The helical surface that this site offers on the transcription antitermination protein NusB from Alicyclobacillaceae mixes valine, leucine and isoleucine side chains with glutamines, acidic residues and a short loop. A binder has to cover the nonpolar groups without stranding the polar ones away from water.

Target sequence: MLTRHEMRERALQALYQIDLGGASPQQAVVDVLAEDDNVQIRTVGYVQELVSGVSINLDVVDTVLKQALEGWQLDRVASVERNILRLAVYEIMVERDLDIATILDEAVRLAKDFSGNESGRFVNGVLAKVISIHPDREVLAQSVWKTITPEDDSEPGH

Starting binder, an 88-residue minibinder: DINKKIEIIIRALRKELEEEIEEEGDDDLFEEIFYFIEFVFKPYGEEAEDMDKAELDSYLDIFANNKNDPEEILDVIDKMIAFFKERR

In silico complex, binder last:
Amino acid sequence: MLTRHEMRERALQALYQIDLGGASPQQAVVDVLAEDDNVQIRTVGYVQELVSGVSINLDVVDTVLKQALEGWQLDRVASVERNILRLAVYEIMVERDLDIATILDEAVRLAKDFSGNESGRFVNGVLAKVISIHPDREVLAQSVWKTITPEDDSEPGH
Amino acid sequence: DINKKIEIIIRALRKELEEEIEEEGDDDLFEEIFYFIEFVFKPYGEEAEDMDKAELDSYLDIFANNKNDPEEILDVIDKMIAFFKERR
């Protein structure tokens, strides 16, 4: 059984493939899940929800990140770091049962695992700024469509 | 080949579901499998031949209408596996 951290690594890999490889969310999710011949239902649901959620809400997530970067352009951030930040911001916005400290710790851990300690400090700094600018998660959450049941995914409000 | 990878994933999900049925499985497991299958079927609905879409829609309908019948769900999952296997 994969840990929550390992499932986040799969989601990051998929987001990376979408961002740089031009893969569709479906292609990217399928690719990262197929690496394990014995993938579990829990893993499929978790990875799919994160990747789809970031992809559907990308404009809102990137707007939040651009505010925190204060003139540093998001497209100049290394792709691994950019997608870690996207994942973390999405979780801040929708995962109200996860405290912010946990979300930040996991994002920093991802950055260290894939890029090193300097990347961890950068990711921590950007996310700390996001929280400083948006101290009320409930207000921030009003900007997102959660990923979803089929009804919510197909056409919210028609 | 994406269809081969989808087949591999669905086979793994089928195995876990079959094991959970012996322990009086949970409706939440059926919902997670349904959402994954609908997710991977979405591109077929936009760019697929009309016959492929109709076939896939029929499988999703069987899945949605038989959430309390594990044997029917396993049977439709087997048809979905065959669908992706034939299109590899």

All structures and binding outcomes here come from computation, not measurement. Initially, the binder's first helix runs from target Q27 and V30 to target I41, while its second helix spans target I41, V44, Q48 and Q26. Each mutant is built from and compared with the template, the best design up to that point. Swaps always refer to binder residues.

Our model suggests that I2Y/A12V/Y35L leaves recognition of the target about the same. In the first helix, Y2 keeps the isoleucine's contacts with target Q27 and V30 and adds Q26, while V12 rests against target V39, which alanine only grazes. In the second, L35 loses the backbone hydrogen bond linking this position to target Q48. The gains and the loss may cancel, and the template is unchanged.

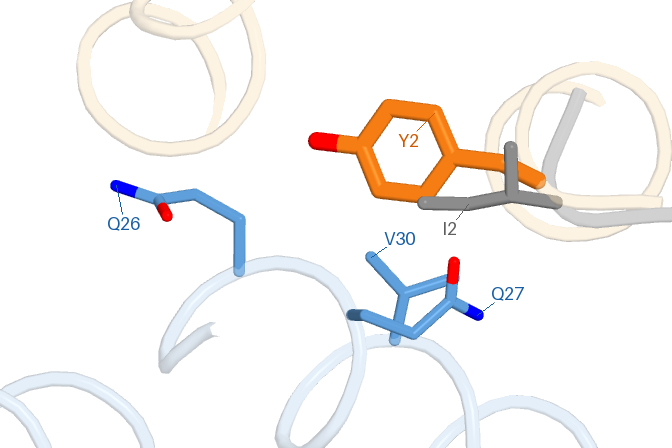
The I2Y swap beside target Q26, Q27 and V30, with the old side chain gray, the new one orange and target residues blue. Here and below, any dashes link polar atoms that lie close in one sampled model; the description keeps to bonds found in a majority of the models.

With A12G installed, the binder is predicted to be inferior to the template. Binder A12 brushes target N38 and V39 in the loop, and glycine retains only a faint contact with V39. So little contact is lost that the cost may lie partly in glycine's flexibility, which tends to destabilize helices. Alanine stays.

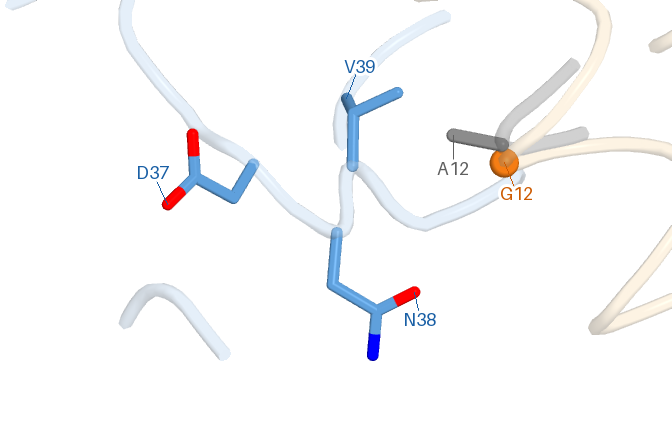
The A12G swap beside target D37, N38 and V39.

With L13I/E32R/V40R in place, the modelled binder underperforms the template by a wide margin and has no reliable placement on the target. In the template, binder L13 lies against target I41 and V44, binder E32 against target I41, and binder V40 at the edge of target V30. Altered branching and long cationic side chains could each disturb this nonpolar fit, but the mutant does not separate them, and it is dropped.

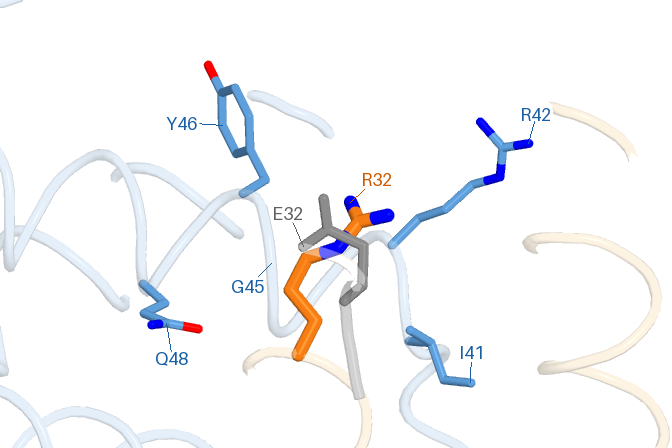
The E32R swap beside target I41, R42, G45, Y46 and Q48.

Following M80I, the binder is predicted to bind the target more strongly. Position 80 lies in the fourth helix, where neither residue makes lasting contact with the target. Elsewhere, binder F39 gains a backbone hydrogen bond with target Q26. The swap may adjust how the binder's helices sit together, although that is an inference. This mutant becomes the template.

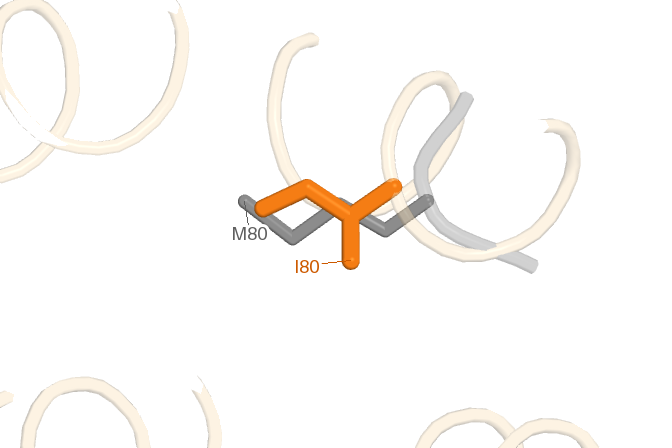
The M80I swap, with no target residue near enough to be drawn.

The A12V/E32R/P43S mutant is likely to bind far less avidly than the template. Binder position 12 trades contact with target N38 for V39, while R32 and S43 still meet target I41 and Q26, respectively. The backbone hydrogen bond between binder F39 and target Q26 disappears. Because A12V also appears in a neutral mutant and E32R in another severe loss, the charge reversal near target R42 is a plausible but unproven culprit. None of these swaps is kept.

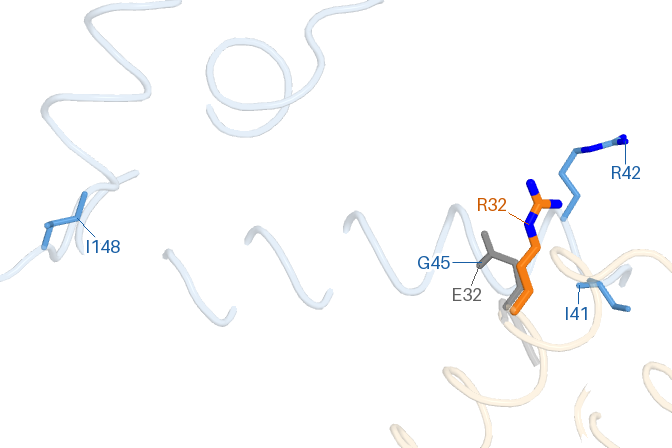
The E32R swap beside target I41, R42, G45 and I148.

When I2M/L17F/E20K is set against the template, the mutant is predicted to bind tighter. The flexible M2 side chain reaches target Q26 as well as Q27 and V30, and binder A12 now also rests against target V39. Further along the first helix, F17 only skims target I41, as leucine does, and position 20 remains out of steady contact. Since Y2 also reaches Q26 in a mutant with no net gain, that contact is an uncertain explanation. All three swaps enter the template, with the credit undivided.

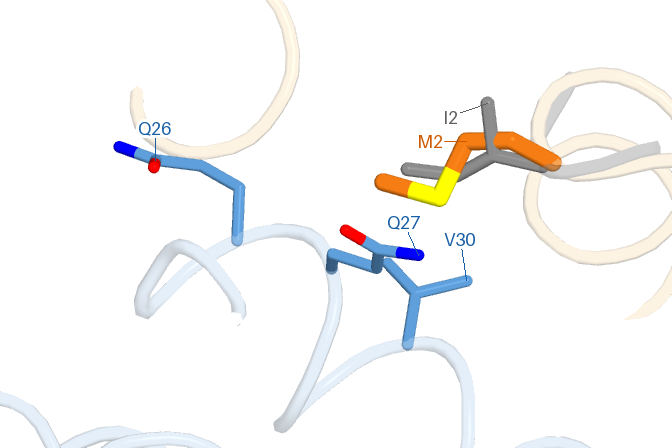
The I2M swap beside target Q26, Q27 and V30.

Our model suggests that I9E severely hinders recognition of the target, leaving no dependable bound arrangement. Binder I9 sits among target V30, L33, A34 and V39, all of them nonpolar. A carboxylate here would presumably have to shed its water without a charged partner to compensate. The template keeps isoleucine.

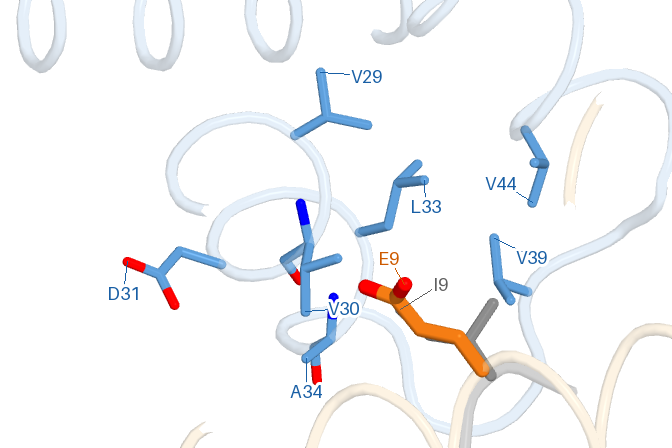
The I9E swap, superimposed on the template's pose, beside target V29, V30, D31, L33, A34, V39 and V44.

With E16Y/L29F/E32K installed, the binder is expected to prove inferior. All three positions still touch target I41, but Y16 gives up the glutamate's hydrogen bond to the I41 backbone and its contact with target Q40. Binder I9 also loses contact with target A34. Larger rings around I41 appear not to make up for these losses, though the charge reversal at binder position 32 may contribute too. The mutant is set aside.

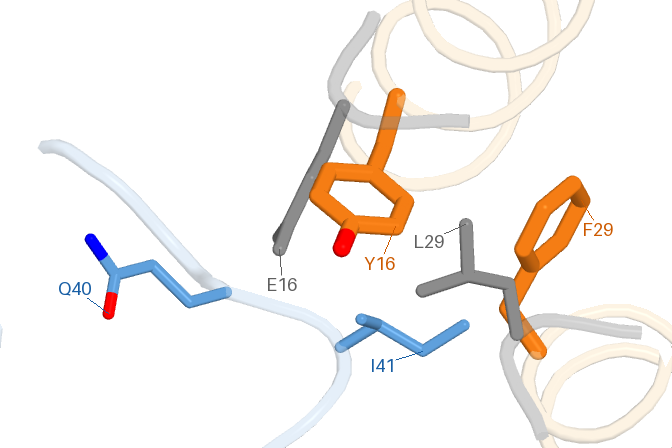
The E16Y and L29F swaps beside target Q40 and I41.

With A12G/E16D/E46I in place, the binder is computed to underperform the template. The shorter D16 preserves the contacts with target Q40 and I41, including the hydrogen bond, and binder position 46 stays clear of the target. G12, however, has only a marginal hold on target N38 and V39, and binder M2 slips off target Q26. Glycine, already unfavorable alone, could account for the decline. The template stands.

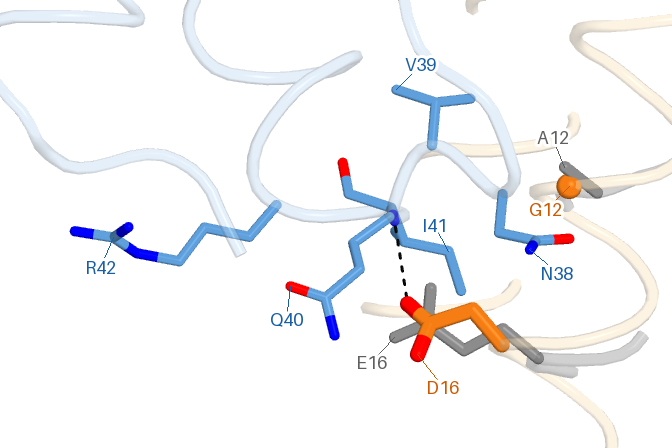
The E16D and A12G swaps beside target N38, V39, Q40, I41 and R42.

Following A12W/E16L/I33F, the binder is predicted to bind much more weakly, and its position on the target becomes uncertain. Tryptophan may crowd the target loop at N38 and V39, leucine cannot reproduce the glutamate's hydrogen bond, and phenylalanine adds bulk where binder I33 meets target I41. Any of these could be responsible, and none is retained.

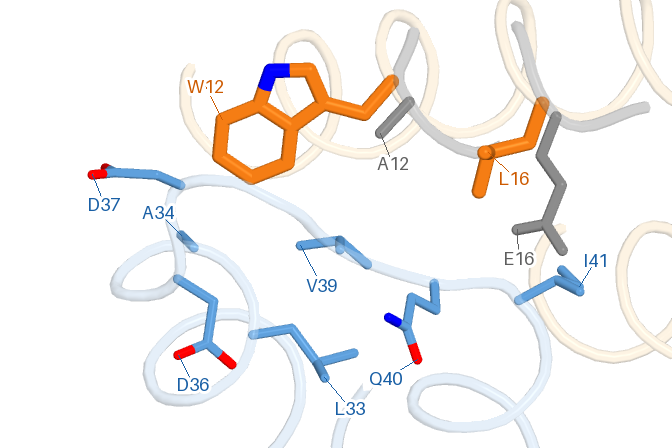
The A12W and E16L swaps beside target L33, A34, D36, D37, V39, Q40 and I41.

The I8K/E46I/L56A mutant is likely to bind about as well as the template. Whereas binder I8 has no steady partner, K8 lies against target D37, forms a salt bridge with it and donates a hydrogen bond to the backbone of target A34. Binder positions 46 and 56 remain off the interface. The new polar bonds may be worth little when exposed to water, or the other swaps may offset them. The template is unchanged.

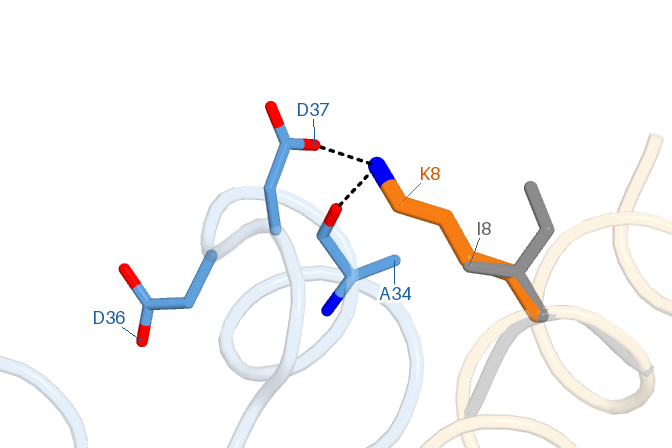
The I8K swap beside target A34, D36 and D37.

In a comparison of P43A with the template, the two are predicted to bind about equally. Alanine maintains this second-helix position's contact with target Q26, which suggests that the proline ring is not essential. With no gain from the swap, proline stays.

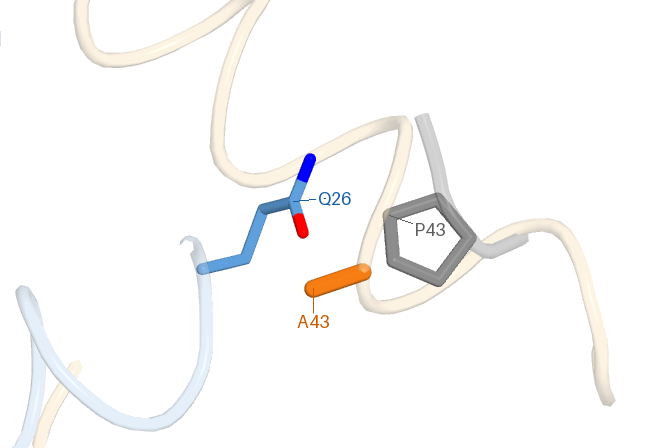
The P43A swap beside target Q26.

Our model suggests that I6K hinders recognition of the target. K6 still touches target V30, but binder M2 loses target Q26. A flexible, charged side chain probably covers the valine less effectively than a compact hydrocarbon, even though the contact persists. Isoleucine is retained.

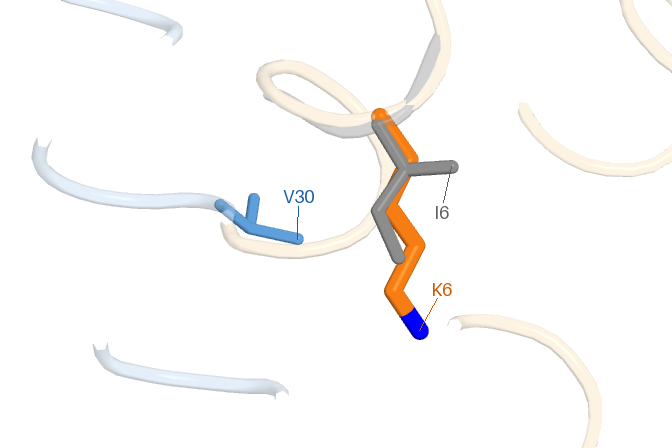
The I6K swap beside target V30.

With V40Y installed, the binder is predicted to be markedly inferior. Binder V40 only brushes target Q26 and V30, whereas tyrosine presses against both and forms a hydrogen bond to the Q26 backbone. Binder F39 also gains target S52. These added contacts do not explain the loss; one possibility is that the ring needs more room than the interface comfortably allows. Valine stays.

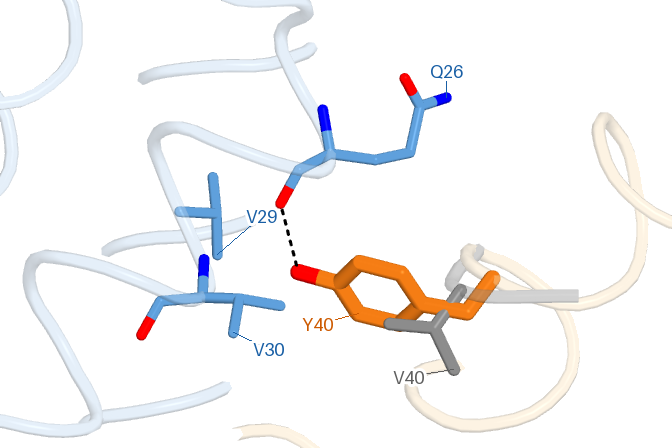
The V40Y swap beside target Q26, V29 and V30.

With A12G/Y35D/F36A in place, the modelled binder underperforms the template. G12 loosens its contact with target N38 and V39, D35 loses the backbone hydrogen bond with target Q48, and A36 still meets target V44 with a much smaller side chain. Binder V40 gains a backbone hydrogen bond with target Q26, but binder M2, K5 and L13 lose target Q26, V30 and V44, respectively. Because glycine is costly alone, the value of the two aromatic residues remains unresolved. The mutant is discarded.

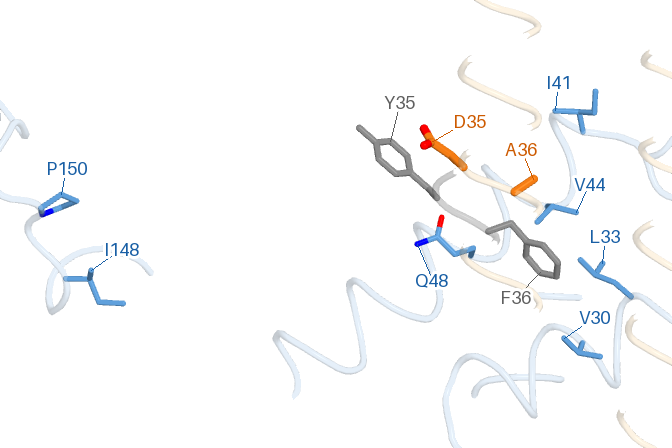
The F36A and Y35D swaps beside target V30, L33, I41, V44, Q48, I148 and P150.

Following A12Q/K42N/P43L, the binder is expected to bind about as strongly as before. Q12 keeps contact with target N38 and V39 and adds hydrogen bonds to the backbone of target D37 and V39. At target Q26, N42 remains marginal, L43 takes over the proline's contact, and binder M2 loses touch. The loop appears to accommodate a longer polar side chain, but with no net benefit the template stands.

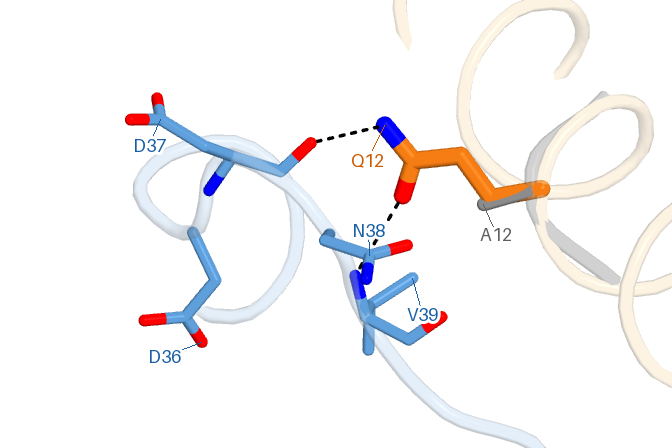
The A12Q swap beside target D36, D37, N38 and V39.

The I9K mutant is likely to bind far less avidly than the template, and no trustworthy complex emerges. Lysine replaces the isoleucine that covers target V30, L33, A34 and V39. Since glutamate fares similarly, this patch appears to reject charge of either sign. The swap is not adopted.

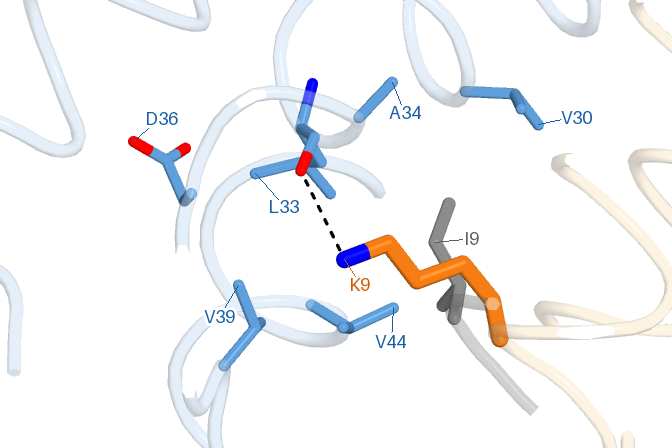
The I9K swap beside target V30, L33, A34, D36, V39 and V44.

The best design overall carries I2M/L17F/E20K/M80I. It is predicted to bind far better than the starting binder, and its interface is modelled with confidence.

Final sequence: DMNKKIEIIIRALRKEFEEKIEEEGDDDLFEEIFYFIEFVFKPYGEEAEDMDKAELDSYLDIFANNKNDPEEILDVIDKIIAFFKERR

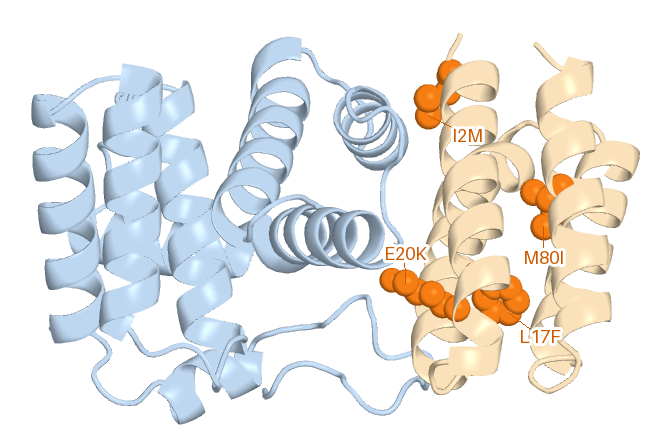
The final complex, with the target pale blue, the binder pale orange and the side chains that differ from the start shown as orange spheres.

The predictions favor a nonpolar face on the binder's first helix, above all I9 against target V30, L33, A34 and V39, supported by I6 against V30. Binder L13, L29, I33 and F36 cover target I41 and V44, and binder F39 spans target P25, Q26, V29 and Q48, although none of these binder residues is tested alone. At the margins, binder K5 pairs with target D31, binder Y35 keeps its backbone hydrogen bond with target Q48, and an acidic side chain at binder position 16 bonds to the target I41 backbone. Alanine suits binder position 12, with valine and glutamine tolerated in combination, while position 43 is permissive. Isoleucine at position 80 helps from outside the interface.

The predictions disfavor charge at binder position 9, lysine at 6, glycine at 12 and tyrosine in place of the small V40. Less conclusively, they argue against positive charge at position 32 and added bulk around target I41. Extra hydrogen bonds and salt bridges do not reliably improve predicted binding, so preserving the nonpolar fit comes first.